# Designing a minibinder for a mixed-charge surface

How does a small protein grip a surface where acidic and basic side chains lie close together, flanked by aromatic rings and exposed loop backbone? A charge that attracts one neighbour may repel the next, and any buried polar group needs a partner to replace water. This is the problem posed by our target, a DUF6966 domain-containing protein from the Terrabacteria group.

Target sequence, possibly one domain of the protein: MDYYLQALQTMHYILNSQNDPNAWFENWVKWISKDITDWEFRQNTDHHIRAYGGMGSFNDLPQIRGGNGNYSIIFDLLRSFCYRFAHLYGKVNKPLDELEEEILHDICNADYQPYKVVNEQVTDYLRAGTLLKNIDVIR

Starting binder, 83 residues: ISDEEYLEYKLHRQKSEAKRTGDPKKKKQAELYEEAYEALKKKDLKKVDEVLKEMSDYAKKNGLDPGFGQLRYTKNKAAKEQQ

Predicted structure:
Amino acid sequence: MDYYLQALQTMHYILNSQNDPNAWFENWVKWISKDITDWEFRQNTDHHIRAYGGMGSFNDLPQIRGGNGNYSIIFDLLRSFCYRFAHLYGKVNKPLDELEEEILHDICNADYQPYKVVNEQVTDYLRAGTLLKNIDVIR
Amino acid sequence: ISDEEYLEYKLHRQKSEAKRTGDPKKKKQAELYEEAYEALKKKDLKKVDEVLKEMSDYAKKNGLDPGFGQLRYTKNKAAKEQQ
């Protein structure tokens, strides 16, 4: 089950759903669209890696709002997953599914009680391959 | 969620990563994040800016991803309210 593709698709959906009067997130929607294409057709993560590292970078965004308050936490979890996956893919001698599960396990150990249930739902949907389909029913 | 709630969540994430890895660079990053957050709660915006600069410089020097945009956003909002 490809967690990286699901995470990219879900971040794309969340960013595209933002009420963005200043076009703040529109450029990131386009950026993630290319990341999806690069992954699906080339199994390449280099473009996503370039989203990070400094002021104004992808990880420098303030909280992403919406989803009855859940998008903030969901987006941060998915972004953390994508960051680690993109930096490790092709750099460690490990099958894809093992790498993805190891990363997911590591970021879920950052257990934060107020959002434990949200994080567990994201994890379960990723493992089922149905995260994007179910993103808006997460409570 | 509230800005404060999100900042506490991010601080927890930073501390958890430092604990998981045992990496002193990540421990320092979490300490700086906490210092900036505590200054922000006290409305010491000059101190927040100083720590944010230190955080940026430290992350760049050590190849870390800084992830402190919410701190900057919340500081800027507080600064605007004082005008």
């Amino acid at each position: 089950m490809d967690y990286y593709l699901q995470a990219l698709q879900t971040m794309h959906y969340i960013l595209n759903s933002q009420n963005d009067p200043n076009a703040w997130f529109e450029n990131w929607v386009k950026w993630i669209s290319k990341d999806i294409t690069d992954w699906e057709f080339r199994q390449n993560t280099d473009h996503h890696i370039r989203a990070y590292g400094g002021m104004g970078s992808f990880n420098d965004l303030p909280q992403i709002r919406g989803g009855n308050g859940n998008y903030s936490i969901i987006f941060d979890l998915l972004r953390s997953f994508c960051y680690r996956f993109a930096h490790l893919y092709g750099k460690v001698n490990k099958p894809l599914d093992e790498l993805e599960e190891e990363i997911l396990h590591d970021i879920c150990n950052a257990d934060y009680q107020p959002y434990k249930v949200v994080n567990e739902q994201v994890t379960d949907y990723l493992r089922a391959g149905t995260l994007l389909k179910n993103i808006d029913v997460i409570r | 969620i509230s800005d404060e709630e999100y900042l506490e969540y991010k601080l927890h994430r930073q501390k958890s990563e430092a604990k998981r890895t045992g990496d002193p660079k990540k421990k320092k990053q979490a300490e700086l994040y906490e210092e900036a957050y505590e200054a922000l709660k006290k409305k010491d915006l000059k101190k927040v800016d100083e720590v944010l600069k230190e955080m940026s410089d430290y992350a760049k020097k050590n190849g870390l991803d800084p992830g402190f945009g919410q701190l900057r956003y919340t500081k800027n909002k507080a600064a605007k309210e004082q005008q």

Every structure here is computed, and every verdict on binding comes from a predicted score for the interface, not from measurement. Each step edits the running best, initially the starting binder, and is compared with it.

## 1. H12L/G67N/Y73T

Binder H12 packs against target D111 and Y112 and hydrogen-bonds to the D111 backbone. Binder G67 grazes target N59, and binder Y73 rests on target P62. What does replacing all three do?

Prediction: The variant ranks lower. Binder N67 gains a hydrogen bond to target R79, but L12 and T73 hardly reach the target, so the losses probably outweigh the gain.

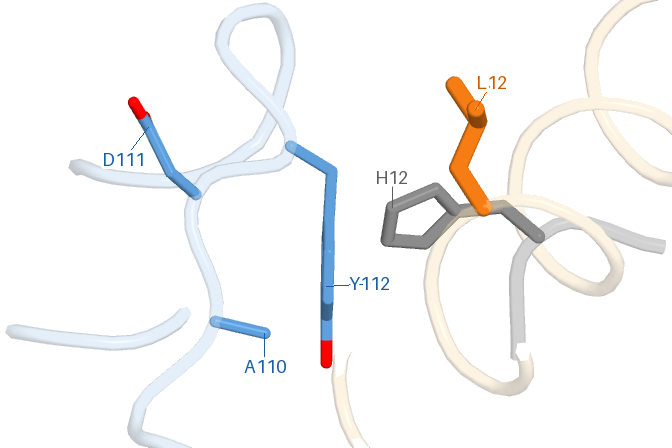
H12L beside target A110, D111 and Y112, with the old side chain gray, the new one orange and target residues blue. The close-ups each come from a single predicted structure, whose polar contacts are dashed; the text counts only contacts that most of the models share.

## 2. F68A

F68, in a binder loop, only brushes target N59 and D60. Does its ring matter?

Prediction: The rank is essentially unchanged, and the edit is not kept. Binder A68 still brushes target D60, and the ring appears to add little.

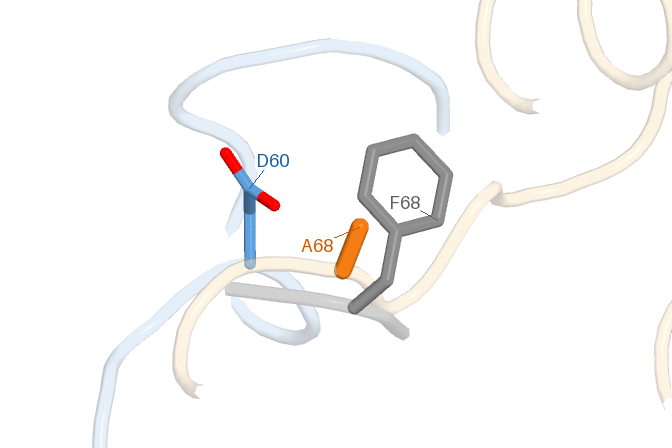
F68A beside target D60.

## 3. Y6N/K10W/G67A

On binder helix 1, Y6 lies against target Q63 and S72, while K10 forms a salt bridge with target D76 near the like-charged R79. Binder G67 grazes target N59. How does this combination fare?

Prediction: Predicted affinity decreases sharply, and no reliable bound arrangement emerges. Lost ring packing or the lost salt bridge could be responsible, but the edits cannot be separated.

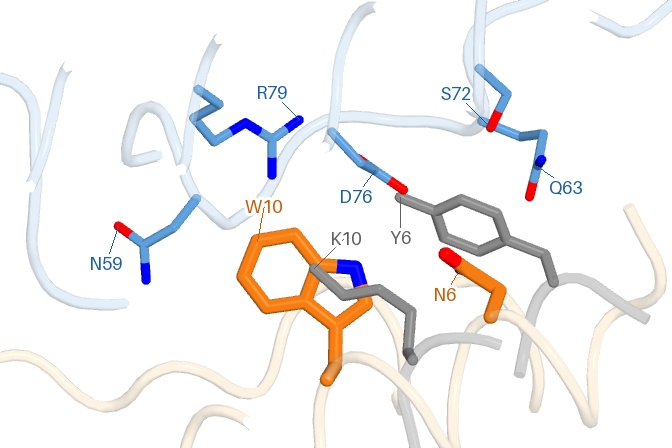
K10W and Y6N with target Q63, S72, D76 and R79.

## 4. P66H

Binder loop residue P66 sits against target G54. What happens with histidine here?

Prediction: The edit is expected to help, and this becomes the running best. Binder H66 keeps that packing and adds a backbone-to-backbone hydrogen bond with target G53. Proline has no backbone NH, so replacing it plausibly lets the two loops pair.

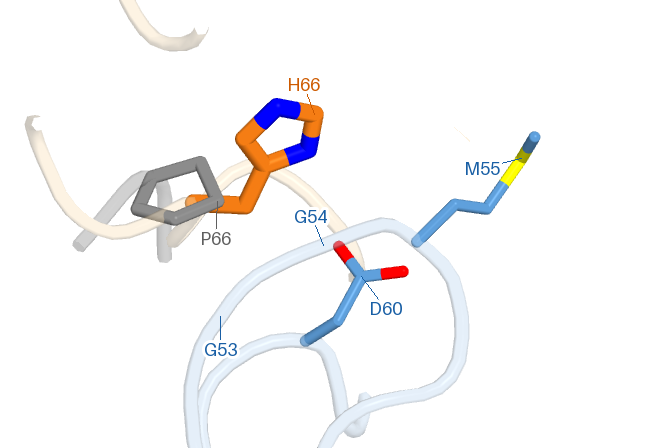
P66H with target G53, G54, M55 and D60.

## 5. D3L

D3, early in binder helix 1, makes a salt bridge with target R65. Can leucine take its place?

Prediction: Leucine is expected to hurt badly, and the binder can no longer be placed with confidence. A hydrocarbon side chain cannot pair with arginine, which suggests that this spot needs a polar partner.

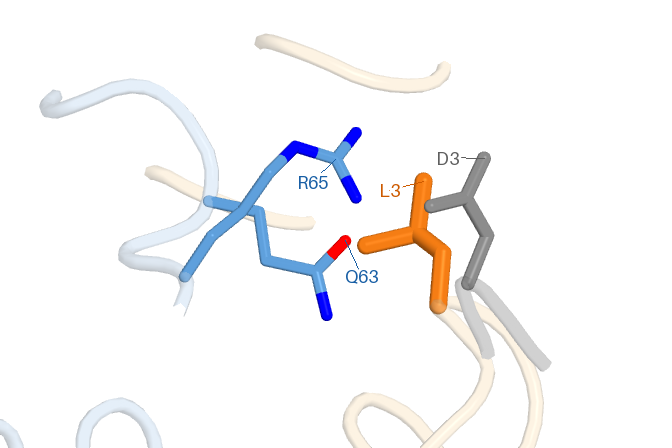
D3L with target Q63 and R65.

## 6. E8F/R13F/Q70K

Binder E8 skims target Y112, and binder R13 pairs with target D76 and hydrogen-bonds to S80. Q70, on binder helix 4, meets target P62 and the Q63 backbone. What do two rings and a lysine bring?

Prediction: The design is far inferior by the score, with no dependable pose. Phenylalanine cannot reproduce the polar bonds of R13, one possible cause among three edits.

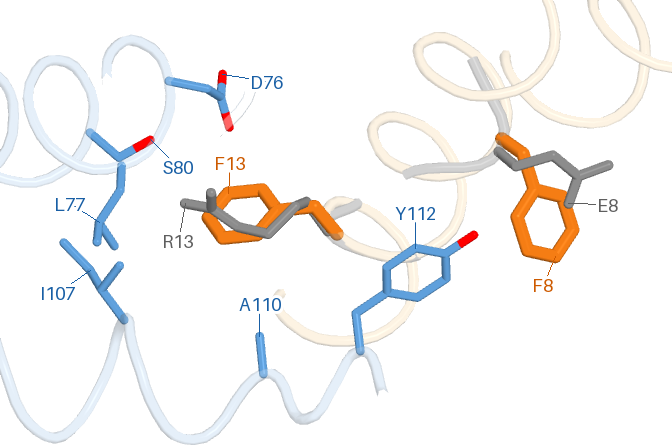
R13F and E8F, overlaid on the earlier pose, with target D76, S80 and Y112.

## 7. I1Q/D3Y/G67S

Binder I1 touches target G69, S72 and I73, and its backbone bonds to target Q63 and R65. Binder D3 pairs with that arginine, while binder G67 grazes target N59 and D60. Which way does the rank move?

Prediction: It ranks much lower. Binder Q1 hydrogen-bonds to target Q63, S72 and Y115, and binder S67 stays peripheral. However, Y3 loses the salt bridge and binder Y9 loses its bond to target D76, losses the new bonds apparently cannot repay.

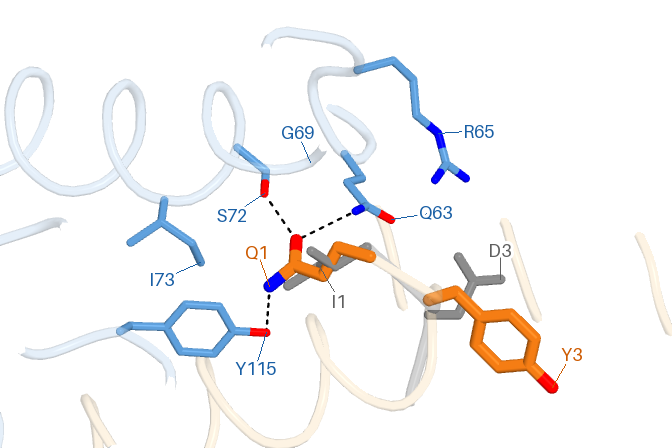
I1Q and D3Y with target Q63, R65, S72 and Y115.

## 8. D65Q

Binder loop residue D65 hydrogen-bonds to target N59 and the G53 backbone. What does a longer, neutral side chain change?

Prediction: Predicted affinity holds about level, so D65 stays. Binder Q65 keeps the bond to target N59 and lies against target Y52 and Y83, suggesting that the charge is dispensable.

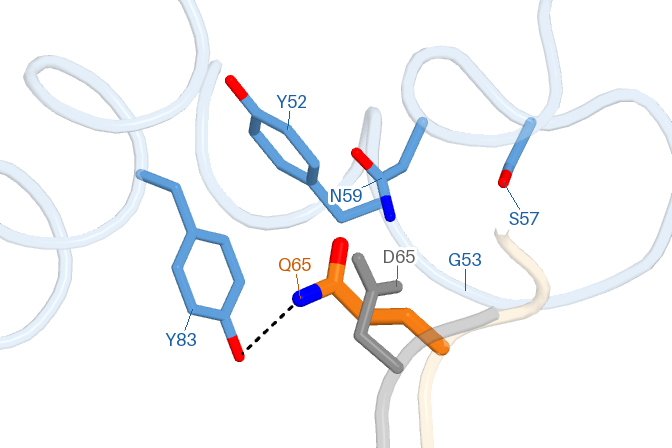
D65Q with target Y52, G53, N59 and Y83.

## 9. K10Y/R20Y/Q70H

Binder K10 and R20 pair with target D76 and D106, though near target R79 and R84, respectively. Binder Q70 contacts target P62 and Q63. Do aromatic side chains suit these positions?

Prediction: Together they are expected to reduce affinity greatly, leaving the pose uncertain. Giving up two salt bridges may cost more than relieving the repulsion saves.

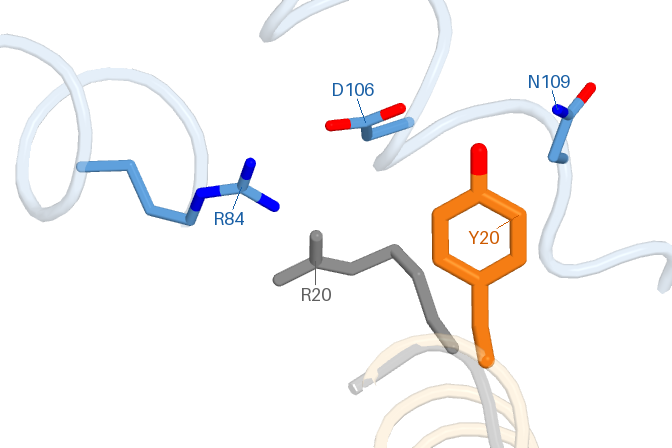
R20Y, overlaid on the earlier pose, with target R84, D106 and N109.

## 10. E8A/E17T/H66W

Binder E8 and E17 only skim target Y112 and R84, respectively. Binder H66 bonds to the backbone of target G53 and rests on G54. What follows from removing two acids and enlarging the ring?

Prediction: The variant is superior by the score, and all three edits enter the running best. Binder W66 retains the backbone bond, while A8 and T17 make no lasting contact. Binder D3 gains a hydrogen bond to target Q63, and binder D65 settles against target Y52 and G53. The benefit may be indirect, and no single edit can claim it.

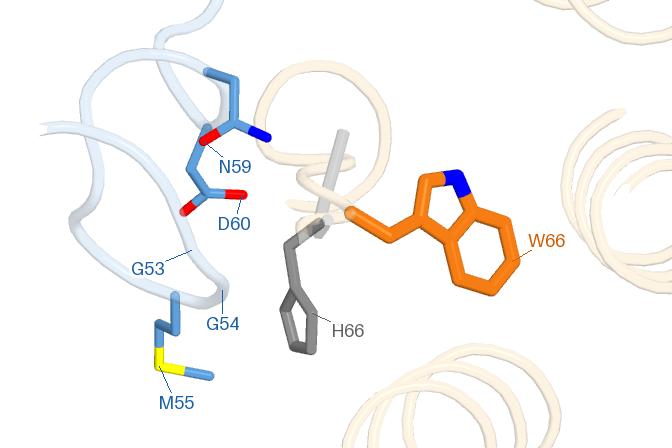
H66W with target G53, G54, M55, N59 and D60.

## 11. D3Q/E5M/R13I

Binder D3 and E5 hydrogen-bond to target Q63 and Y115, respectively, and binder R13 engages target D76 and S80. Can uncharged residues serve?

Prediction: This step ranks far lower and yields no trustworthy pose. Changing three polar anchors at once probably leaves helix 1 poorly attached.

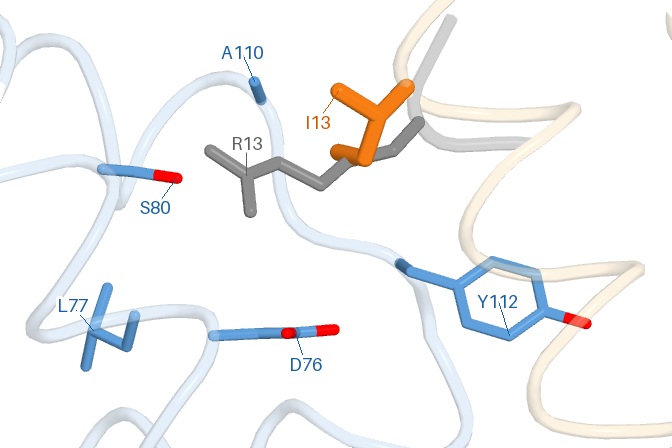
R13I with target D76, L77, S80 and Y112.

## 12. Y6T/R13Y/R72F

Binder Y6 contacts target Q63 and S72, and binder R13 holds target D76 and S80. R72, on binder helix 4, lies along target M55 and pairs with D60. How do these replacements compare?

Prediction: They are expected to hurt severely, and the modelled placement is unreliable. The loss of both arginine salt bridges is a plausible cause, though not an isolated one.

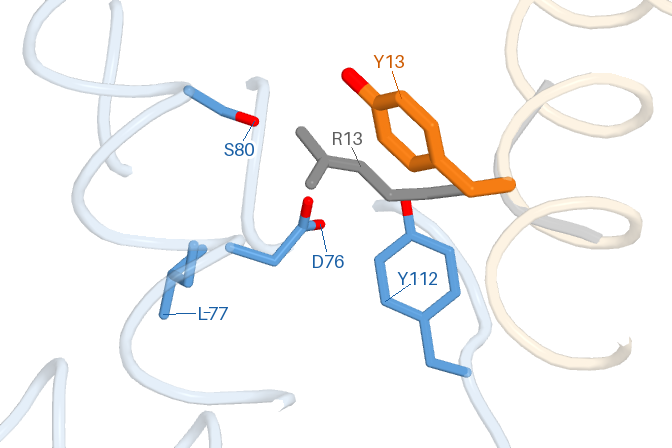
R13Y, overlaid on the earlier pose, with target D76, L77, S80 and Y112.

## 13. F68R

Binder F68 now hydrogen-bonds through its backbone to target D60. What does a positive charge do near that acid?

Prediction: Predicted affinity decreases steeply. Binder R68 keeps the backbone bond but forms no salt bridge, and hydrogen bonds at binder D3 and D65 are lost or rearranged. Since alanine is tolerated in step 2, arginine itself may be disruptive, though its own contacts do not explain why.

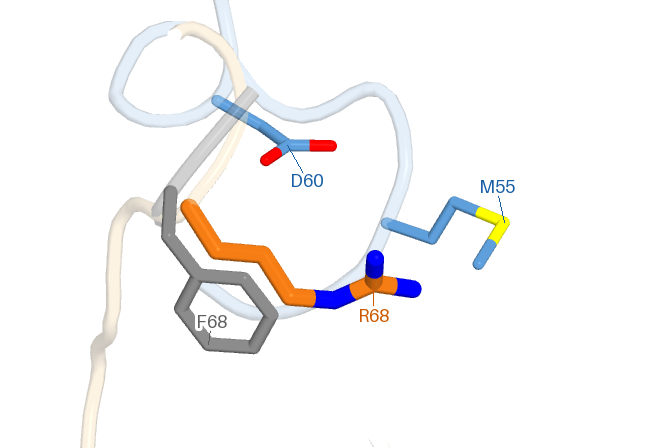
F68R with target M55 and D60.

## 14. G69H

G69, on binder helix 4, makes backbone hydrogen bonds with target D60, one of them to its backbone. What does adding a side chain do?

Prediction: Histidine is far inferior by the score. It touches target W24, D60, L61 and P62, but the backbone-to-backbone bond disappears, perhaps because its bulk holds the chains apart.

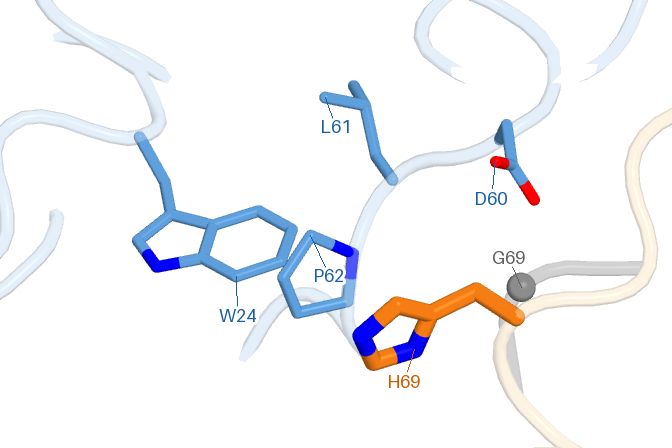
G69H with target W24, D60, L61 and P62.

## 15. I1Q/Y6D/R13K

Binder I1 contacts target Q63 and G69, binder Y6 covers target Q63 and S72, and binder R13 bonds to target D76 and S80. How does a set that keeps position 13 positive perform?

Prediction: It is expected to reduce affinity strongly, with no convincing pose. Lysine offers fewer hydrogen-bonding geometries than arginine, and binder D6 might repel target D76, but neither idea is tested alone.

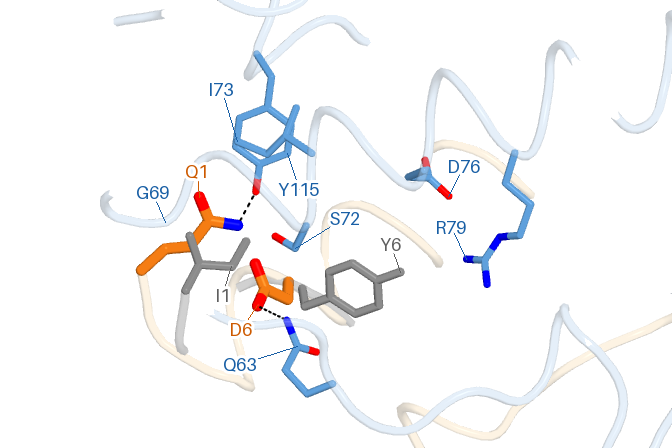
I1Q and Y6D with target Q63, G69, S72 and D76.

## 16. G69A

Binder G69 still pairs its backbone with that of target D60. What difference does one methyl group make?

Prediction: Alanine also ranks far lower. It adds packing on target D60, L61 and P62 but loses the same bond as histidine, while binder Q70, R72 and Y73 lose packing. Both results suggest that this close approach needs glycine.

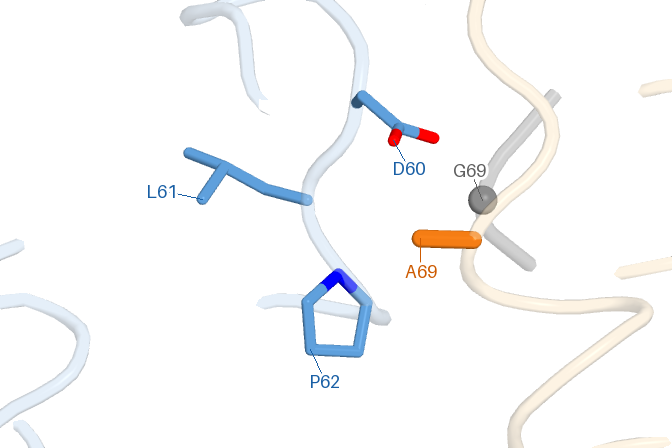
G69A with target D60, L61 and P62.

## 17. K10W/R20Y/D65M

Binder K10 and R20 form salt bridges with target D76 and D106. Binder D65 touches target Y52 and G53 and hydrogen-bonds to N59 and Y83. Can more hydrophobic residues substitute?

Prediction: A large decrease in predicted affinity follows, and the pose is unresolved. As in step 9, two salt bridges are removed, which may account for part of it.

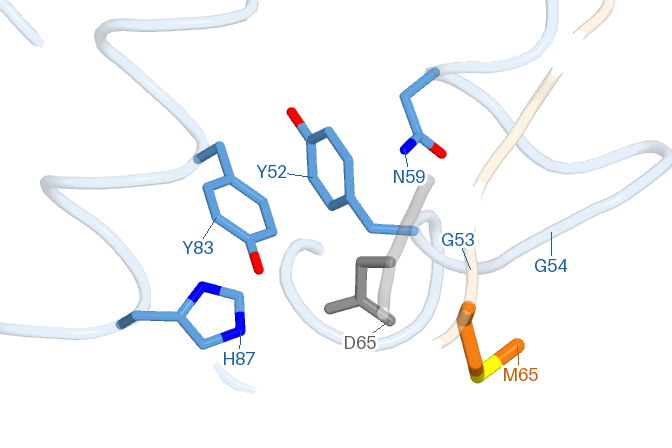
D65M, overlaid on the earlier pose, with target Y52, G53, N59 and Y83.

## What this target wants

The overall best is the design from step 10. It carries E8A/E17T/P66W relative to the start, ranks far higher, and has a confidently predicted interface.

Final sequence: ISDEEYLAYKLHRQKSTAKRTGDPKKKKQAELYEEAYEALKKKDLKKVDEVLKEMSDYAKKNGLDWGFGQLRYTKNKAAKEQQ

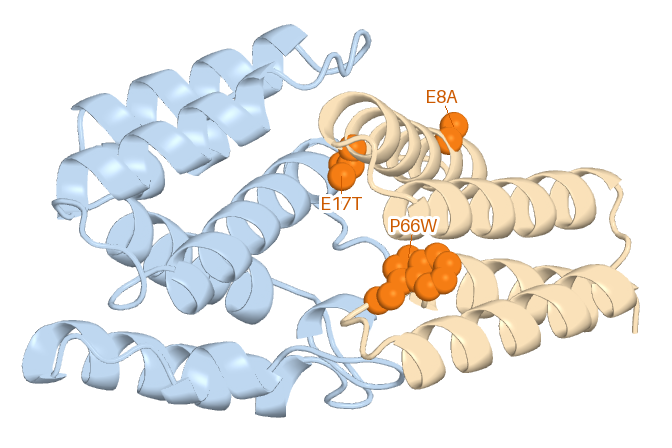
The final complex, with the target pale blue, the binder pale orange and side chains that differ from the start as orange spheres.

The predictions favor a binder helix 1 that keeps its polar anchors: D3 facing target Q63 and R65, E5 facing target Y115, K10 and R13 on target D76, and R20 on target D106. Between them, the rings of binder Y6, Y9 and H12 supply packing. Of these positions only D3 is tested alone, so the case for the others rests on contacts and, except for Y9, combined edits.

In the binder loop and helix 4, the predictions favor close backbone pairing. That means histidine or tryptophan rather than proline at 66, opposite target G53, and glycine at 69, opposite target D60. Binder R72 pairs with that same acid, while binder Q70 and Y73 cover target P62. Binder position 65 accepts aspartate or glutamine, and 68 accepts phenylalanine or alanine.

The predictions disfavor leucine at binder position 3, arginine at 68, even a methyl group at 69, and combinations that trade salt bridges for hydrophobic bulk.